# A minibinder against an ArsD family arsenic metallochaperone

Target, an ArsD family protein from Carnobacteriaceae: MKIEVFDKLVNETDDFDTRQEVQRVELILEGLGSLDSFETAYVVYGKDVFPEKVETLINEQTNNILPLTYIDDVLVKQSAHLTNEEFITHSGIEFSIEEEHEHDCNGGCCCGHHH

Starting binder, 71 residues: QTFEELRKNPVIFRLSGISRKEARRIFRRYRRELIKLAKKEPNSELFAKFLEIRAGGKTQYWLYFKGYKLQ

A model of the two together, with the target as the first chain:
């Protein structure tokens, strides 16, 4: 299976949620691409070369159609990244992602549940 | 390993052939150490991701760490 994600350049001045989405997607692609039956790529507009088919689509519509996800050369998602469940459904590979921030509860309840 | 390097590029580890419990122990140890780097920088945070993949009767764990500067 080949999974290709085409996206715009995202840097540290961009929205936090946008940056986190890119990192989530890159990690999933890295993990899936390590499996023998998978080829994965994360391709950035203006940094990497886009296939002519994709360039034509962007020229006919604005960059607002990014990100784009192709699976086996079929466009399956535009203007948003796949969710974790969508990645699982399309790939047939079960995975889970846990995210931890600096201020996670230390395995006990940190919520002062009084009042 | 410096916080600037961690901010520019994520640090990623692939673990296999161990239990989930041991993989989580390694993840939290690295997270704890890298948080110390983030705390040396003003307006900085560490974000960490723990990925579990099950394929072909094997389980892989991917540990991901990246530094962020809050503006």
């Amino acid at each position: 299976m080949k999974i290709e994600v085409f996206d715009k350049l995202v840097n540290e001045t961009d929205d936090f949620d946008t940056r986190q989405e890119v990192q989530r997607v890159e990690l999933i692609l890295e993990g899936l691409g390590s499996l023998d039956s998978f080829e994965t790529a994360y391709v950035v507009y203006g940094k990497d070369v886009f296939p002519e088919k994709v360039e034509t689509l962007i020229n006919e519509q604005t960059n607002n159609i990014l990100p784009l996800t192709y699976i086996d050369d079929v466009l399956v998602k535009q203007s948003a990244h796949l969710t974790n469940e969508e990645f699982i459904t399309h790939s047939g590979i079960e995975f889970s992602i846990e995210e931890e921030h600096e201020h996670d509860c230390n395995g006990g309840c940190c919520c002062g549940h009084h009042h | 390993q410096t916080f600037e390097e961690l901010r520019k590029n994520p640090v990623i580890f692939r673990l296999s052939g161990i239990s989930r419990k041991e993989a989580r122990r390694i993840f939290r140890r690295y997270r704890r150490e890298l948080i110390k780097l983030a705390k040396k920088e003003p307006n900085s945070e560490l974000f960490a991701k723990f990925l579990e993949i099950r394929a072909g009767g094997k389980t892989q764990y991917w540990l991901y760490f990246k530094g962020y500067k809050l503006q």

The site combines a helical face of the target, roughly F16 to S34, with a glutamate-rich strand from F95 to H103. The binder's second strand pairs with that strand, its second helix offers arginines to the glutamates, and its third strand crosses the helical face. All structures and effects on binding here come from prediction, with nothing measured at the bench. Each trial mutates the template, meaning the best design so far, and is judged against it.

## The paired strand and its flanking helix

Trial 1 makes F47->Y/R54->K in the binder's second strand. F47 rests against the target's F16 and H101, while R54 forms a backbone hydrogen bond with its E94. With both applied, binding should persist essentially unchanged, and the template stays. Y47 adds contact with the target's Q20 and K54 keeps the backbone bond, so these conservative changes probably preserve what was there.

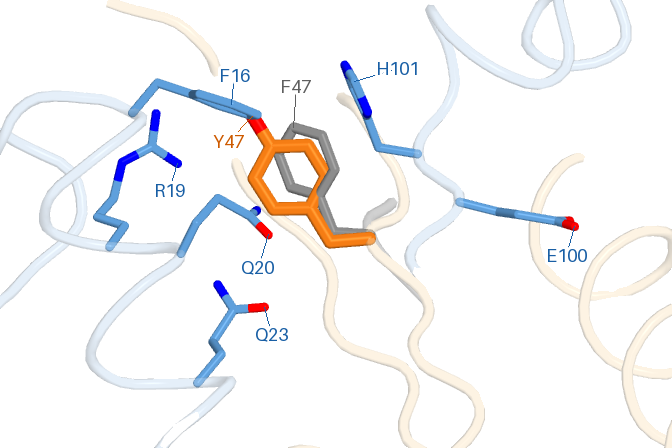
F47->Y near the target's F16, Q20 and H101, with the old side chain gray, the new one orange and target residues blue. In every panel, a dashed line is a polar contact in that particular model; the text goes by what most predictions agree on, which may be fewer bonds.

Trial 2 is R24->K in the binder's second helix, where the arginine forms salt bridges with the target's E98 and E100. Predicted affinity stands level with the template's, and the mutation is left behind. Lysine makes the same bridges, suggesting that either positive side chain will serve.

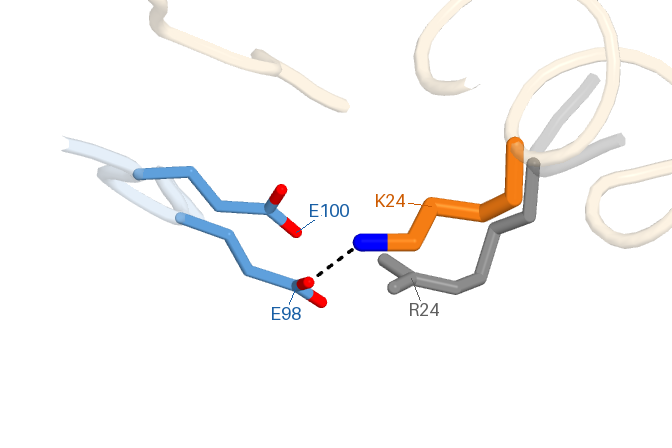
R24->K with the target's E98 and E100.

Trial 3 takes F47->Y alone, again replacing the ring against the target's F16 and H101. Put simply, the modelled binder sticks about as tightly as before, so F47 stays. Tyrosine again reaches the target's Q20, and binder L46 gains a backbone bond to E102, but the hydroxyl seems to offer no net advantage.

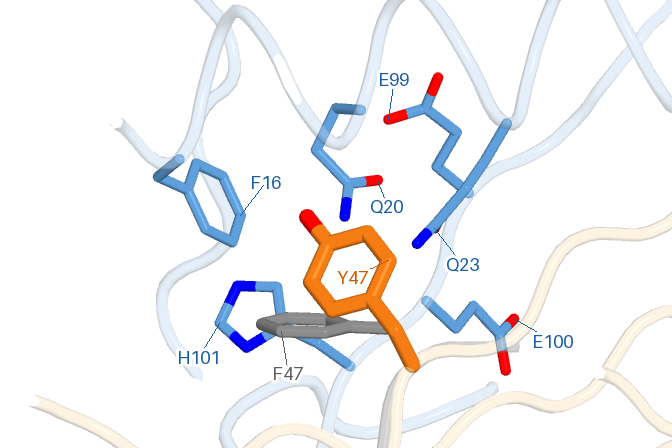
F47->Y beside the target's F16, Q20 and H101.

Trial 4 combines R14->K/A38->M, in the binder's first strand and second helix; neither original residue touches the target consistently. Swap these in and the predicted binder ends up stronger, becoming the new template. K14 makes no lasting contact, but M38 reaches the target's E102 and D104. Binder R31 gains a salt bridge to E102 and S44 a backbone bond to D104, while binder R24 loses its bridge to E100. A better-secured strand end could explain the gain, though neither mutation can be credited alone.

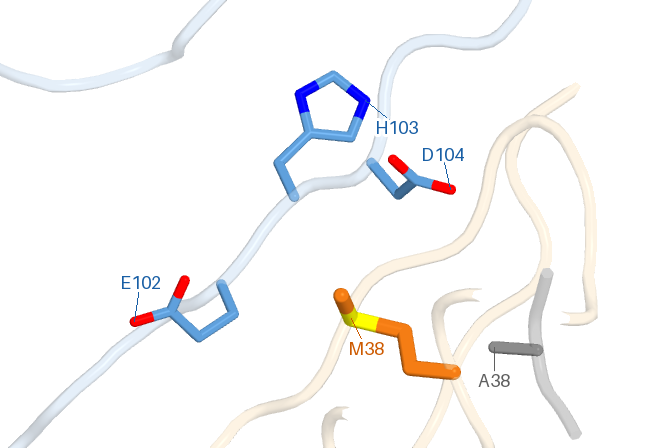
A38->M with the target's E102, H103 and D104.

## The target's helical face and the E12 loop

Trial 5 is R7->K/K49->D. R7, in the binder's first helix, forms a salt bridge with the target's E12. K49, in the paired strand, bridges to the target's E99 and touches its Q20, Q23, R24 and L27. The pair is computed to bind more weakly than the template and is dropped. K7 loses hold of E12, and D49 hydrogen-bonds to Q23 but sets a negative charge beside E99. That repulsion is a plausible cause, although the two mutations are not separated.

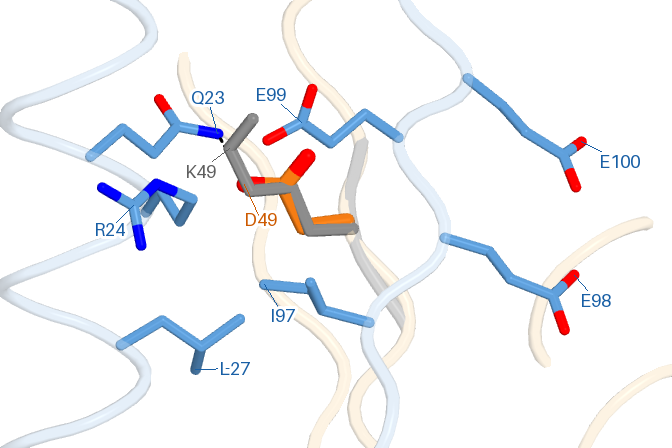
K49->D among the target's Q23, I97 and E99.

Trial 6 makes Y64->R in the binder's third strand, where tyrosine lies over the target's Q23 and L27 and hydrogen-bonds to its E26. With this mutation, the predicted hold on the target strengthens, and the variant becomes the template. R64 forms salt bridges with E26 and E30, hydrogen-bonds to Q23 and still touches L27. Arginine probably suits this acidic patch because its stem can cover the leucine while its charged tip meets the carboxylates.

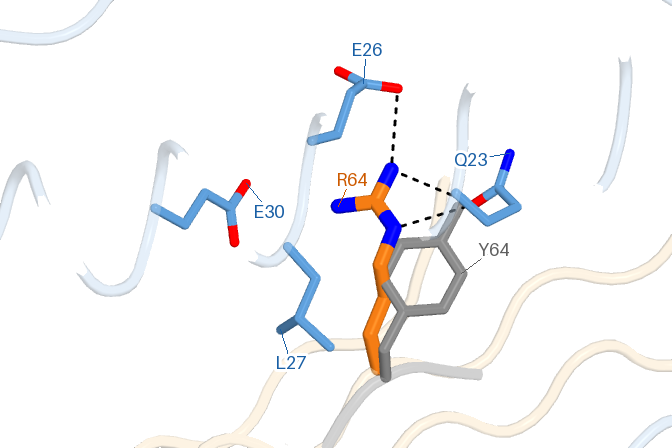
Y64->R over the target's Q23, E26, L27 and E30.

Trial 7 tries R7->N, replacing the binder's salt-bridge partner for the target's E12. Expected affinity is on a par with the template's, which is retained. N7 has no persistent target contact, so that bridge looks dispensable.

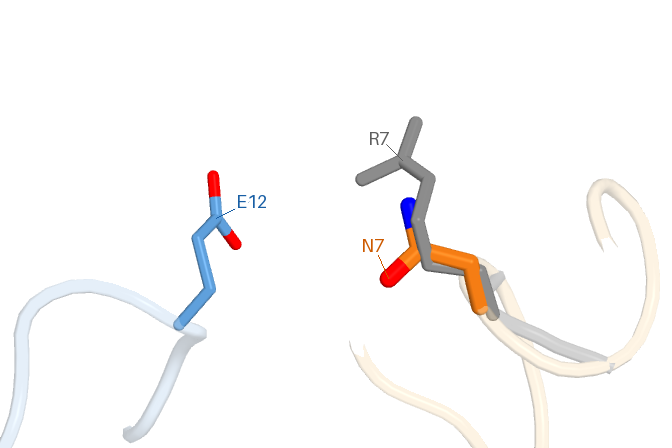
R7->N near the target's E12.

Trial 8 is L51->R in the paired strand, where leucine nestles against the target's L27, F95 and I97. The variant is predicted to stick far less tightly and is discarded. No reliable bound arrangement emerges, so new contacts cannot be read. The likely difficulty is burying a long, charged side chain among hydrophobic ones.

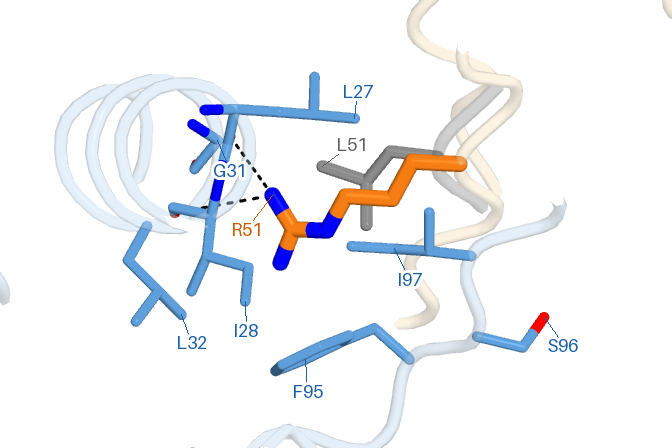
L51->R among the target's L27, F95 and I97.

Trial 9 makes R7->L, again at the arginine that bridges to the target's E12. With leucine swapped in, the modelled binder ends up much weaker, and R7 stays. L7 does not engage the target, and elsewhere binder I35 and M38 lose the target's E102, with M38 also leaving D104. Asparagine gave up the same bridge at no apparent cost, so the local contacts do not explain this drop.

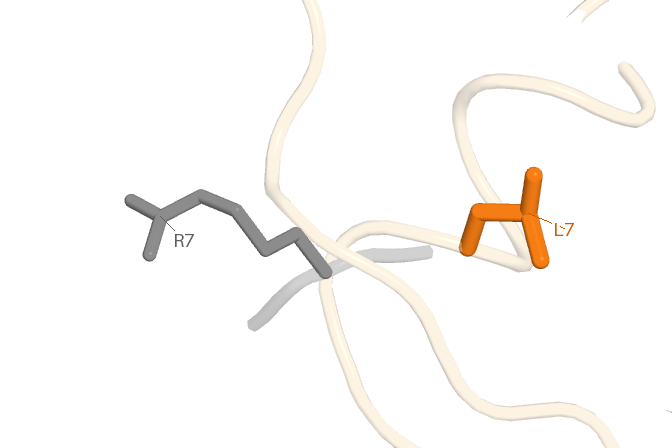
R7->L, with the earlier binder overlaid on the new pose and no target residues drawn.

## Along the paired strand and its ends

Trial 10 pairs E45->N/E52->I. Binder E45 forms a salt bridge with the target's R19, hydrogen-bonds to its H101 and touches H103; binder E52 makes a backbone bond with S96. This design is predicted to bind far more weakly, so the template stands. The binder shifts position, N45 is left touching F16, and binder I35 and M38 again lose their grip around E102. I52 keeps its backbone bond. Losing E45's polar network may be responsible, but the isoleucine cannot be excluded.

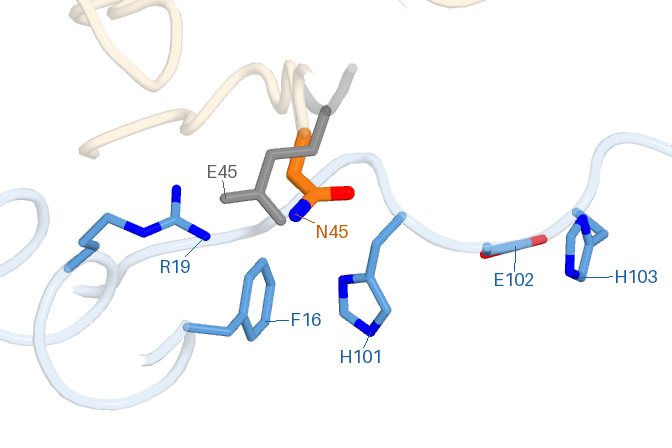
E45->N with the target's F16, R19, H101 and H103.

Trial 11 is N43->R, in a binder loop that only grazes the target's H103, D104 and N106. Binding should remain much the same, and the mutation is not kept. R43 merely brushes D104 and N106, perhaps too peripheral for its charge to count.

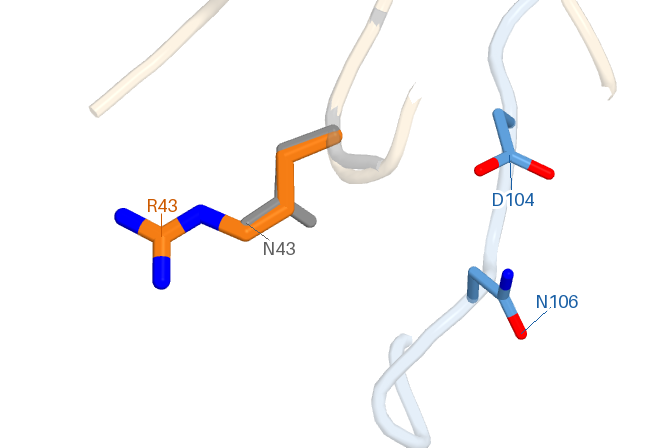
N43->R near the target's D104 and N106.

Trial 12 makes A55->L at the other end of the paired strand, where alanine sits against the target's L35. Computed affinity falls far below the template's, and A55 is retained. The complex has no dependable placement. Leucine matches the hydrophobic surroundings, so excess bulk is the likelier problem.

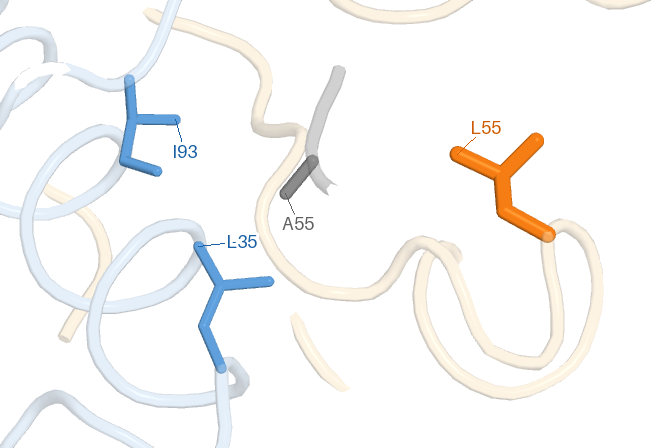
A55->L near the target's L35 and I93, with the variant overlaid on the earlier design's pose.

Trial 13 is K49->N. In the current template, this lysine touches the target's Q23 and R24 and bridges to its E99. In short, the modelled binder sticks more tightly, and it becomes the template. N49 touches only E99, while binder F27 regains contact with the target's E100. The contacts do not readily explain the gain. Possibly a neutral residue sits more comfortably between the target's R24 and E99 than either lysine or aspartate.

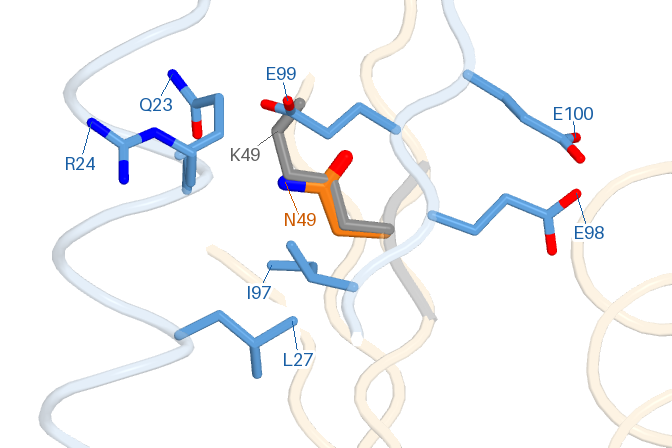
K49->N among the target's Q23, R24 and E99.

Trial 14 combines M38->A/Y68->F. Binder M38 touches the target's E102, H103 and D104, while Y68, in the third strand, meets its N11, E12 and R19 and hydrogen-bonds to Q23. With both swapped in, the design is expected to bind much like the template, which stays. A38 loses the methionine's contacts, and F68 keeps its neighbours without the hydrogen bond. Unless the two effects cancel, neither feature is essential here, which cautions against crediting M38 for the earlier gain.

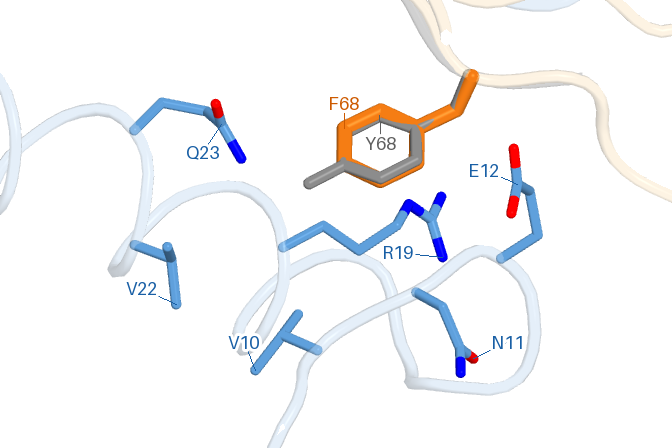
Y68->F with the target's N11, E12, R19 and Q23.

Trial 15 is S44->N, at a binder residue whose backbone bonds to the target's D104. It is computed to bind about as strongly as the template and is not carried forward. N44 keeps that bond, presumably because main-chain pairing asks little of this side chain.

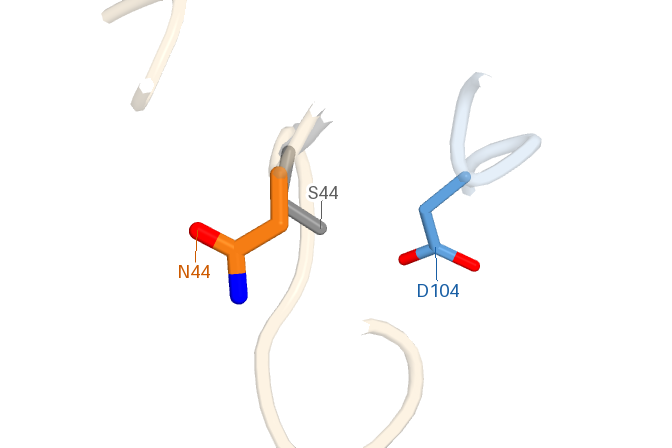
S44->N beside the target's D104.

Trial 16 makes F50->K, where the binder's phenylalanine lies against the target's E98 and pairs with its backbone. Predicted binding is essentially unchanged, so F50 remains. K50 keeps both interactions and adds a salt bridge to E98, while binder Q60 loses its hydrogen bond to the target's S34. An exposed bridge may earn little against the cost of shedding water.

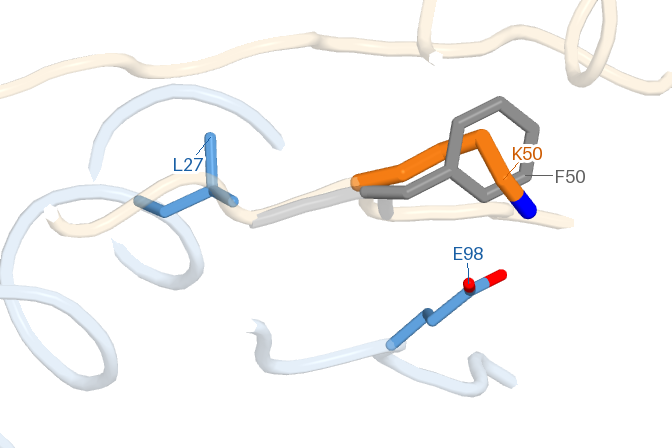
F50->K with the target's L27 and E98.

## The whole interface

The best design comes from trial 13 and carries R14->K/A38->M/K49->N/Y64->R. Its predicted binding is far stronger than the starting binder's, and its interface is modelled with confidence.

Final binder: QTFEELRKNPVIFKLSGISRKEARRIFRRYRRELIKLMKKEPNSELFANFLEIRAGGKTQYWLRFKGYKLQ

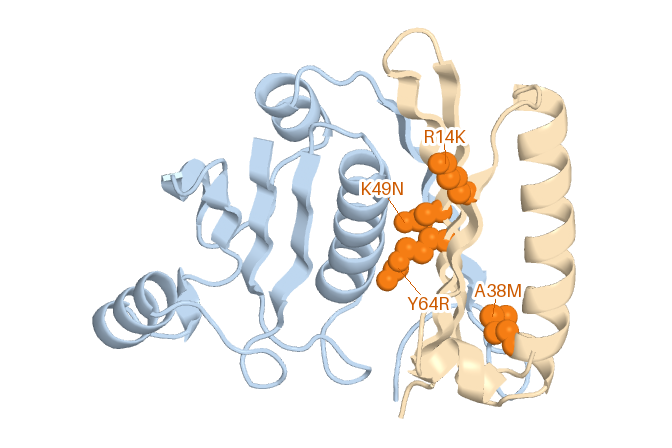
The whole final complex, with the target pale blue, the binder pale orange and side chains that differ from the start as orange spheres.

The predictions favor a binder strand, positions 44 to 54, paired backbone to backbone with the target from D104 to E94. Its hydrophobic contacts come from L51 and I53, against the target's L27, G31, L32, I93 and F95, with a small A55 beside L35. Charge at 51 and bulk at 55 are best avoided.

Around those contacts, the models favor arginine at binder position 64, facing the target's E26, and neutral asparagine at 49, where an acid beside E99 is suspect. Either aromatic tried serves at 47, and either positive residue at 24. E45 is worth keeping against the target's R19 and H101, though its role was never isolated. Binder position 7 accepts arginine or asparagine, but leucine should be avoided. Positive charge added at 43 or 50 brings no predicted benefit, so even on this acidic target, charge appears to help only where it is well placed.